# Mutations in a nanobody designed against a HicB family antitoxin

The target was the antitoxin component of a bacterial toxin-antitoxin system, of the HicB family.

Target sequence: MEKNLDFYLNISYPIEIEKIAPDEGGGILASIPMLGKHAFLGDGETIEEALANLEEIKTYLFQKYLNQGIPIPLYS

Starting nanobody, numbered sequentially along the chain: EVQLVESGGGLVQAGGFLRLSCELRGSTVGLRIMAWFRQAPGKEREFVAGMVRDTYYAEFVKGRFTISRDNAKSTVYLQMSSLKPEDTAIYFCARMKSGDFEFQPELAAYWGRGTQVTVSS

Every structure and binding outcome described here was computed rather than measured.

## Step 1: Met96Phe + Ser98Gln + Leu107Met

Once the binder acquired Met96Phe + Ser98Gln + Leu107Met in CDR3, the complex was predicted to be more stable. Ser98 had hydrogen-bonded to the backbone of target Leu41 and touched Ile57. The longer Gln98 lay against the target helix at Asn53 and Ile57 and hydrogen-bonded to Glu56, which lost its salt bridge to binder Lys97. Met107, like leucine, rested on target Ile57 and Tyr60, while residue 96 still only grazed target Asp43. No single mutation could be credited, and all three were carried into the new parent.

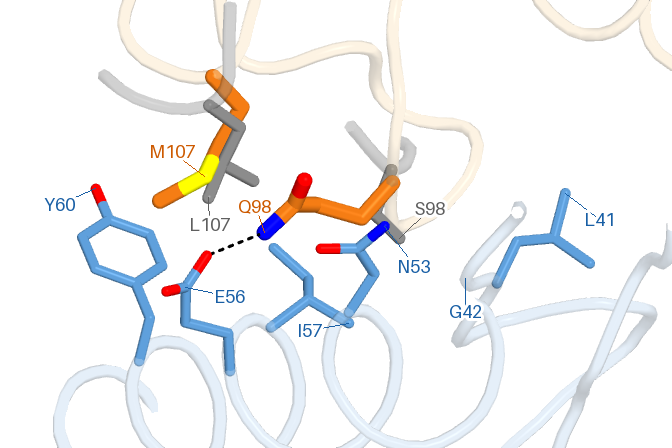
Ser98Gln and Leu107Met near target Asn53, Glu56, Ile57 and Tyr60, with old side chains gray, new ones orange and target residues blue. Dashes in these pictures mark polar contacts in a single prediction; the text follows the consensus of the predictions, so the two can differ.

## Step 2: Phe96Leu

Phe96Leu was examined alone, and it greatly diminished predicted binding. The variant could not be placed reliably on the target, a loss that the marginal contact of Phe96 with target Asp43 did not explain. Leucine may have supported the shape of CDR3 less well than phenylalanine or the original methionine. The parent was retained.

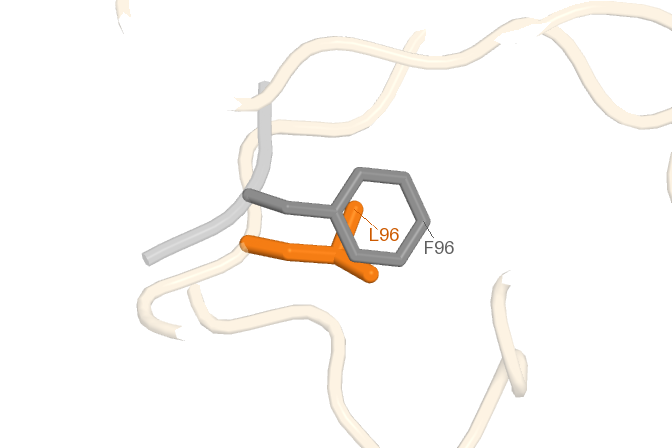
Phe96Leu, with no target residue near enough to be drawn.

## Step 3: Phe96Met + Glu106Asp + Met107Leu

In the predictions, the Phe96Met + Glu106Asp + Met107Leu variant seemed to bind less strongly than the parent, and it was dropped. Two mutations restored starting residues, and the third shortened Glu106, which had leaned on target Tyr60 and hydrogen-bonded to it. Aspartate might have fallen short of that tyrosine, but no dependable model of the complex emerged to show this.

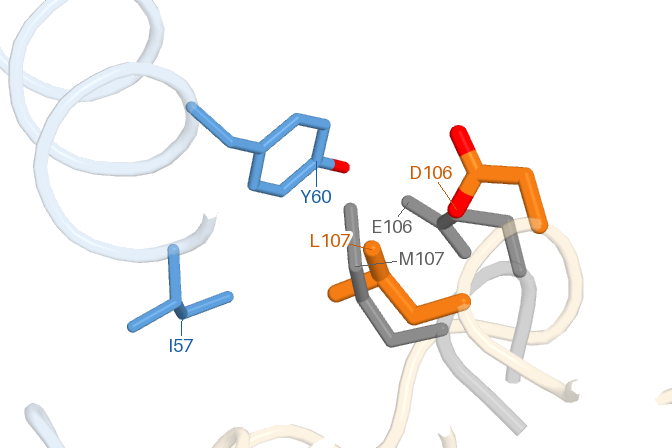
Met107Leu and Glu106Asp beside target Ile57 and Tyr60.

## Step 4: Arg32Gly + Arg53Leu + Phe96Leu

Predicted binding under Arg32Gly + Arg53Leu + Phe96Leu was severely impaired, and the binder's placement became uncertain. Arg32 in CDR1 had formed salt bridges with target Asp43 and Glu45, and Arg53 in CDR2 with target Glu18. Removing positive charge opposite this acidic surface was plausibly costly, but Phe96Leu had caused a large loss by itself, so the arginines' share remained unknown. None of the mutations was kept.

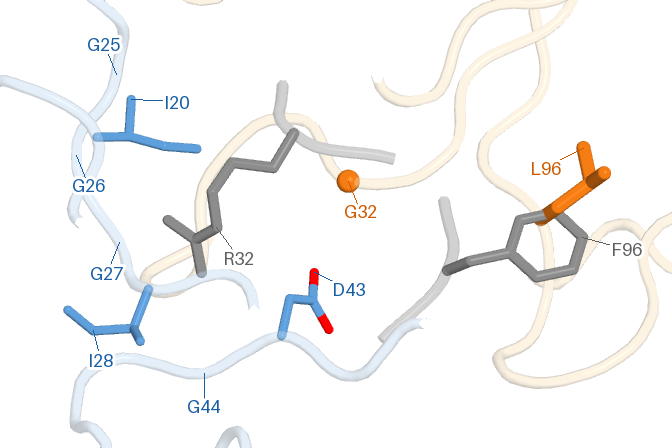
Arg32Gly and Phe96Leu with target Ile20, Gly25, Gly26, Gly27 and Asp43.

## Step 5: Lys97His

With Lys97His in CDR3, the modelled complex was about as stable as before. Histidine kept the main-chain hydrogen bond to target Asp43 and added packing against Asn53. Binder Asp54 gained a hydrogen bond to target His38, while binder Gln98 lost its bond to target Glu56. These changes may have cancelled, and the parent kept its lysine.

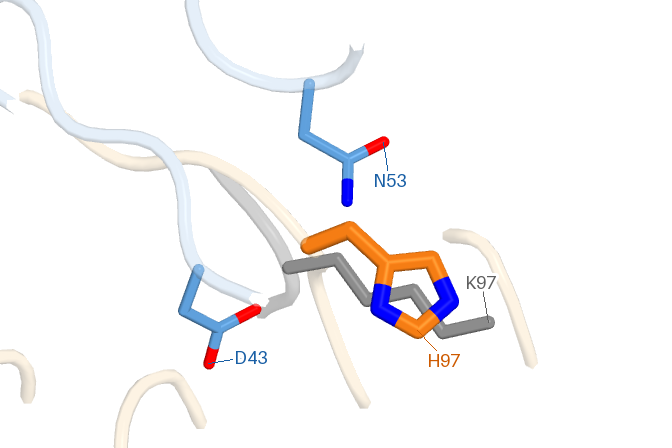
Lys97His beside target Asp43 and Asn53.

## Step 6: Asp100Gln + Phe103Ser

This step examined Asp100Gln + Phe103Ser in CDR3, which enhanced predicted binding and entered the parent. Asp100 had rested against target Leu61, and Gln100 added contact with target Ala39 and a main-chain hydrogen bond to His38. A neutral amide probably suited this partly nonpolar patch better than a carboxylate. Residue 103 had no lasting target contact in either form, although an indirect contribution could not be excluded. Nearby, binder Glu102 gained a hydrogen bond to target His38, and binder Gln104 switched its hydrogen bond from target Lys64 to Tyr60.

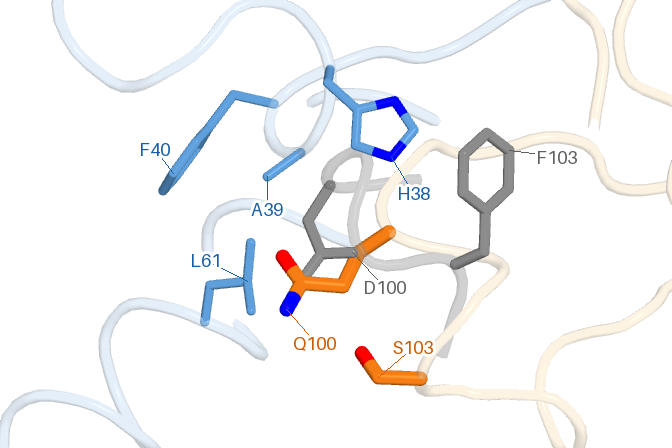
Asp100Gln and Phe103Ser with target His38, Ala39, Phe40 and Leu61.

## Step 7: Phe101Leu

The Phe101Leu variant appeared, as modelled, to bind less strongly than the parent and was set aside. Phe101 in CDR3 had lain against target His38, whereas leucine found no stable partner, and the hydrogen bond from binder Glu102 to that histidine also disappeared. New bonds from binder Asp54 to target Lys37 and His38 evidently did not compensate. A flat aromatic ring probably fitted the imidazole better than a branched chain did.

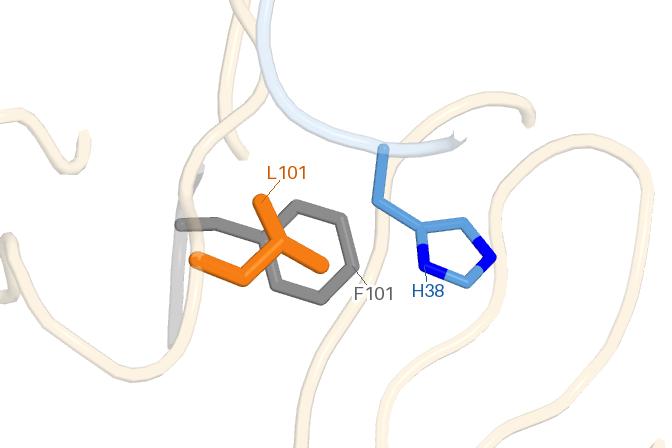
Phe101Leu beside target His38.

## Step 8: Gly30Tyr + Ile33Thr

Computed binding under Gly30Tyr + Ile33Thr in CDR1 was preserved at about the parent's level. Gly30 had only skimmed the target, but Tyr30 covered target Gly44 and Glu45 and hydrogen-bonded to Asp43 and the Gly44 backbone. Thr33 replaced packing on target Asp43 with a hydrogen bond. The new polar bonds may only have repaid the cost of displacing water, and neither mutation was adopted.

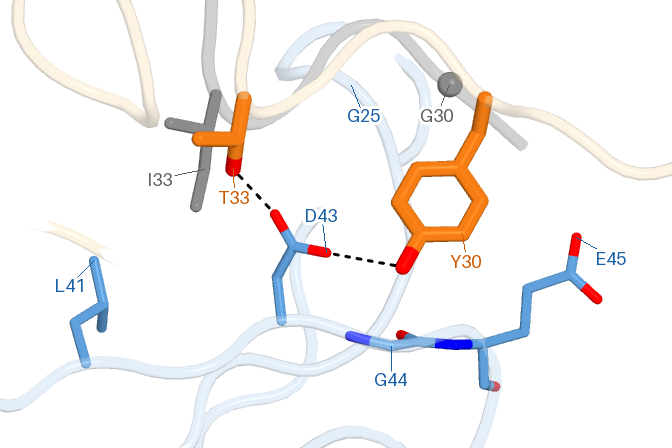
Gly30Tyr and Ile33Thr near target Asp43, Gly44 and Glu45.

## Step 9: Lys97His

When the current parent acquired Lys97His, the complex was predicted to be far more stable. Both residues touched target Asn53 and made the main-chain bond to Asp43, but histidine added a further hydrogen bond to that aspartate. Binder Arg32 and Tyr56 gained hydrogen bonds to the target's Gly44 backbone and His38, respectively, and binder Met107 reached target Glu56.

The same mutation had been neutral in step 5, before Asp100Gln + Phe103Ser. That pair may have positioned CDR3 so that the imidazole could engage the aspartate. His97 was carried forward.

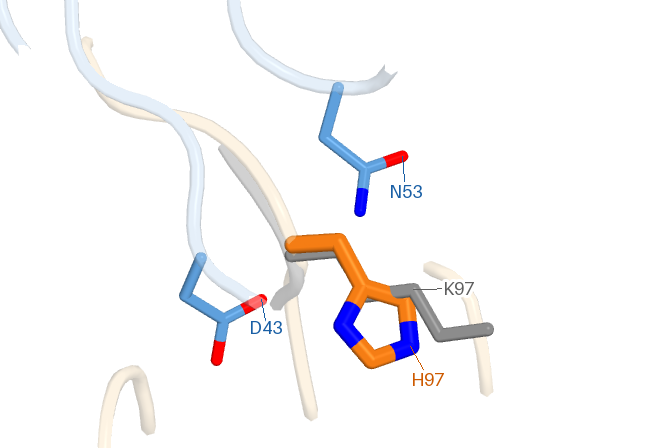
Lys97His with target Asp43 and Asn53.

## Step 10: Arg32Tyr + Gly99Val + Phe101Gln

Arg32Tyr + Gly99Val + Phe101Gln was examined next, and it sharply diminished expected binding. Tyr32 touched target Glu24 and Gly25 but lacked the arginine's salt bridges to Asp43 and Glu45. Val99 kept the backbone pairing with target Leu41 and extended it to Phe40. Gln101 exchanged ring packing on target His38 for a main-chain bond, and binder Tyr56 also let go of that histidine. Lost charge pairing and aromatic contact were both plausible causes, and the parent stood.

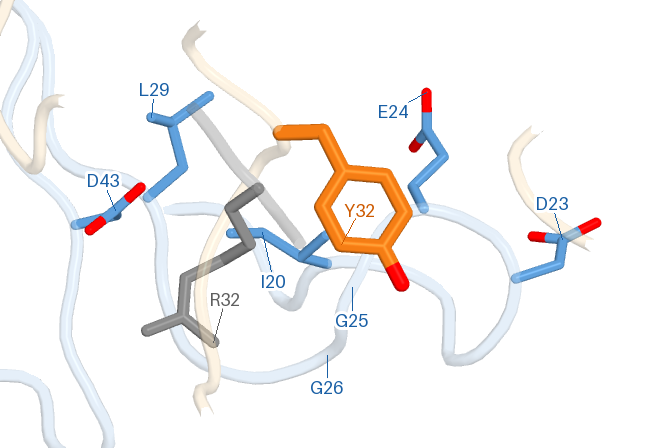
Arg32Tyr among target Ile20, Glu24, Gly25, Gly26 and Asp43.

## Step 11: His97Tyr + Glu106Tyr

The His97Tyr + Glu106Tyr variant seemed in the predictions to bind far less strongly than the parent, and it was discarded. Tyr97 retained the main-chain bond to target Asp43 but replaced histidine's additional hydrogen bond with simple packing. Tyr106 still hydrogen-bonded to target Tyr60 and now lay against it too. A cost at position 97 would agree with step 9, although the two mutations were not separated.

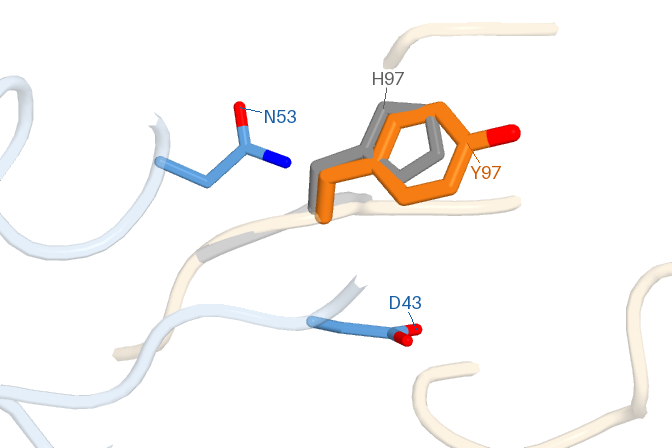
His97Tyr beside target Asp43 and Asn53.

## Step 12: Glu106Tyr + Met107Val

Modelled binding under Glu106Tyr + Met107Val was greatly impaired, leaving the parent unchanged. Met107 had spanned Glu56, Ile57 and Tyr60 on the target helix, and Glu106 had hydrogen-bonded to the same tyrosine. Neither replacement stayed in contact. Valine was probably too short to reach the helix as methionine and leucine had, though Glu106Tyr, shared with step 11, may also have been harmful.

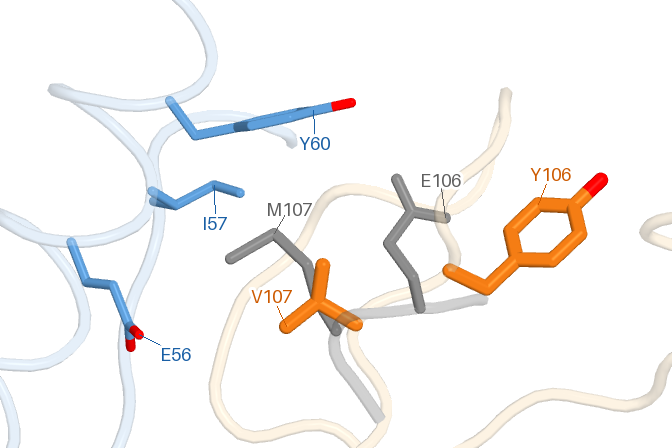
Met107Val and Glu106Tyr with target Glu56, Ile57 and Tyr60.

## Step 13: Arg95Lys + Glu102Ile

With Arg95Lys + Glu102Ile in CDR3, the complex was computed to be much less stable, and no trustworthy binding geometry was found. Arg95 had formed a salt bridge with target Asp43, and Glu102 had touched and hydrogen-bonded to target His38. Lysine kept the charge without arginine's reach or forked geometry, and the isoleucine side chain could not hydrogen-bond. Either could have been responsible, and both were dropped.

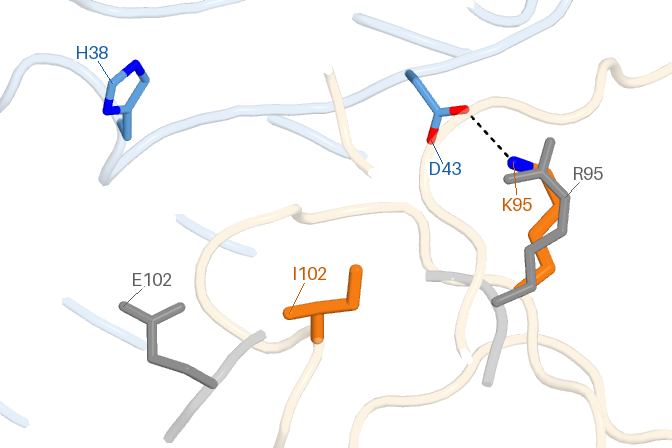
Arg95Lys and Glu102Ile with target His38 and Asp43.

## Step 14: Arg32Pro + Gly99Phe

Here Arg32Pro + Gly99Phe was examined, and predicted binding fell steeply. Pro32 merely touched target Asp43, giving up the arginine's salt bridges and its hydrogen bonds to the target backbone at Gly26 and Gly44. Phe99 met target His38 but lost glycine's main-chain bond to target Leu41, and neighbouring binder Gln100 detached from target His38 and Ala39. Both loops thus appeared disturbed, and the parent was retained.

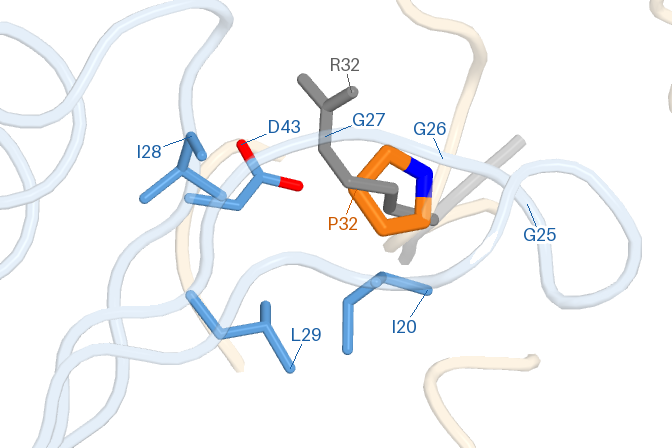
Arg32Pro near target Ile20, Gly26, Gly27 and Asp43.

## Step 15: Arg32Asp + Gly99Phe

The Arg32Asp + Gly99Phe variant was predicted to bind much more weakly than the parent and was not kept. This time Phe99 preserved the backbone bond to target Leu41, while Asp32 made no persistent contact, plausibly because target Asp43 and Glu45 repelled it. This pointed towards the missing arginine, without ruling out a cost from bulk at position 99.

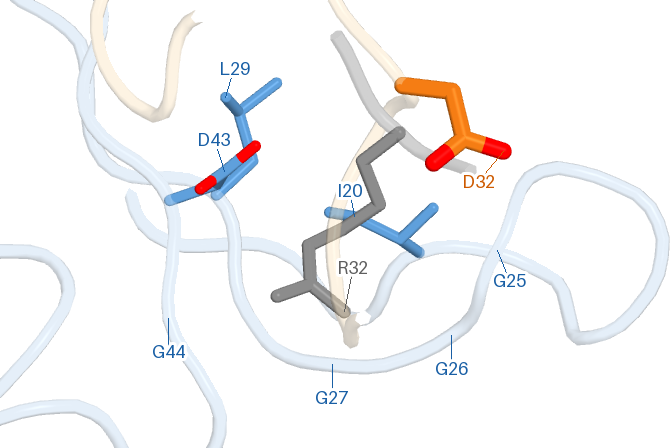
Arg32Asp near target Ile20, Gly26, Asp43 and Gly44.

## Step 16: Leu31Phe + Gln104Leu

Predicted binding under Leu31Phe + Gln104Leu was improved, and the variant became the parent. Leu31 in CDR1 had lacked a steady partner, whereas Phe31 settled against target Ile20 and Glu24. In CDR3, Leu104 gave up glutamine's hydrogen bond to target Tyr60 but stayed against it. Binder Arg32 lost its salt bridge to target Asp43 and, along with binder Thr28, gained a hydrogen bond to the backbone of target Gly25. Added nonpolar burial at either mutated site may have outweighed the lost polar contacts.

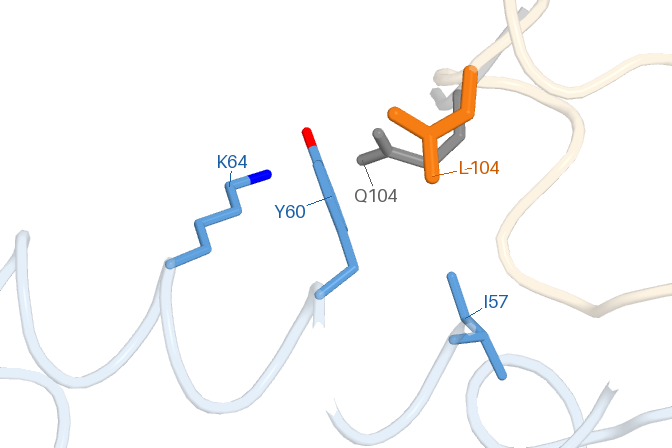
Gln104Leu beside target Ile57, Tyr60 and Lys64.

## Step 17: Gly99Ser

Once the binder acquired Gly99Ser, the modelled complex was less stable, so glycine was kept. Serine maintained the main-chain pairing with target Leu41 and added packing and hydrogen bonds at Ala39 and Leu41. In CDR1, however, Thr28 and Arg32 lost their bonds to target Gly25, and the arginine lost its salt bridge to target Glu45. Even a small side chain here may have shifted the binder enough to loosen another loop.

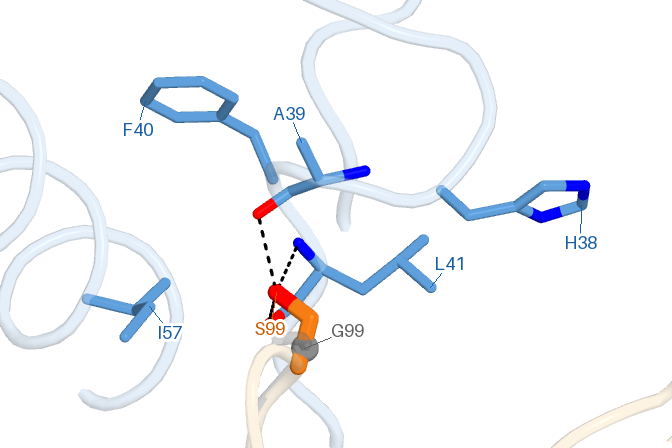
Gly99Ser with target His38, Ala39, Phe40 and Leu41.

## Step 18: Phe31Pro + His97Arg

This step examined Phe31Pro + His97Arg, which greatly diminished computed binding and was rejected. Pro31 lost the packing on target Ile20 and Glu24. Arg97 formed salt bridges with target Asp43 and Glu49, but binder Arg32 lost its links to target Gly25 and Glu45. The extra charge pairing apparently could not offset a rearranged CDR1, the removal of histidine, or both.

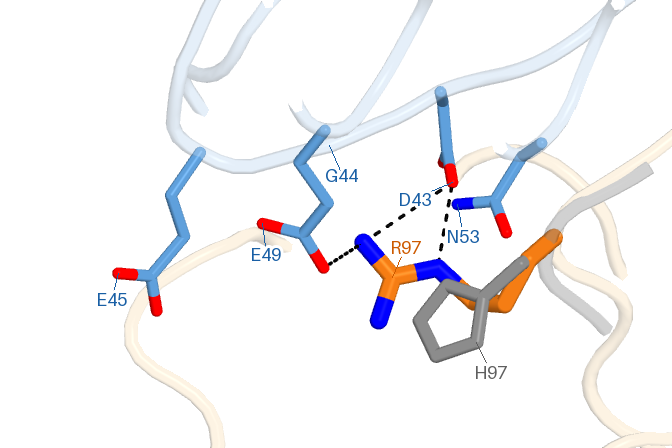
His97Arg among target Asp43, Glu45, Glu49 and Asn53.

## Leu31Phe + Met96Phe + Lys97His + Ser98Gln + Asp100Gln + Phe103Ser + Gln104Leu + Leu107Met

The best design overall arose in step 16 and included the mutations kept from steps 1, 6 and 9. Its interface was modelled with confidence, and it was predicted to bind far better than the starting nanobody.

Final sequence: EVQLVESGGGLVQAGGFLRLSCELRGSTVGFRIMAWFRQAPGKEREFVAGMVRDTYYAEFVKGRFTISRDNAKSTVYLQMSSLKPEDTAIYFCARFHQGQFESLPEMAAYWGRGTQVTVSS

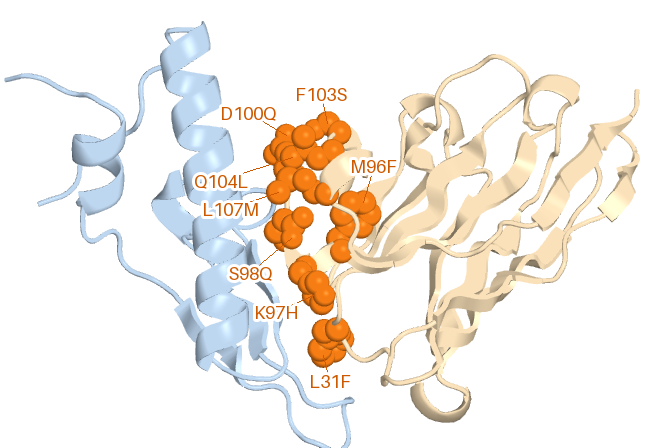
The whole final complex, with the target pale blue, the binder pale orange and side chains that differ from the start as orange spheres.

Opposite the target's acidic surface, the predictions favored well-placed cations and hydrogen-bond donors: binder Arg32 at target Glu45, Arg53 at target Glu18, and Arg95 and His97 at target Asp43. Binder residues 97 and 99 paired through their backbones with the target strand at Asp43 and Leu41, and glycine was preferred at 99.

Around these contacts, the models favored aromatic rings, with binder Phe101 and Tyr56 against target His38, and binder Phe31 against target Ile20 and Glu24. Binder Glu102 supplied a hydrogen bond to the same histidine. The target helix was best matched by uncharged binder side chains long enough to reach it, namely Gln98, Gln100, Leu104 and Met107, although these, like Phe31, were introduced only in combinations.

Single mutations argued against leucine at binder positions 96 and 101 and serine at 99. Combined mutations argued, less directly, against replacing Arg32, Arg95, His97, Glu102 or Glu106, or shortening Met107 to valine. Added contacts did not by themselves ensure better predicted binding, particularly when existing ones were lost elsewhere.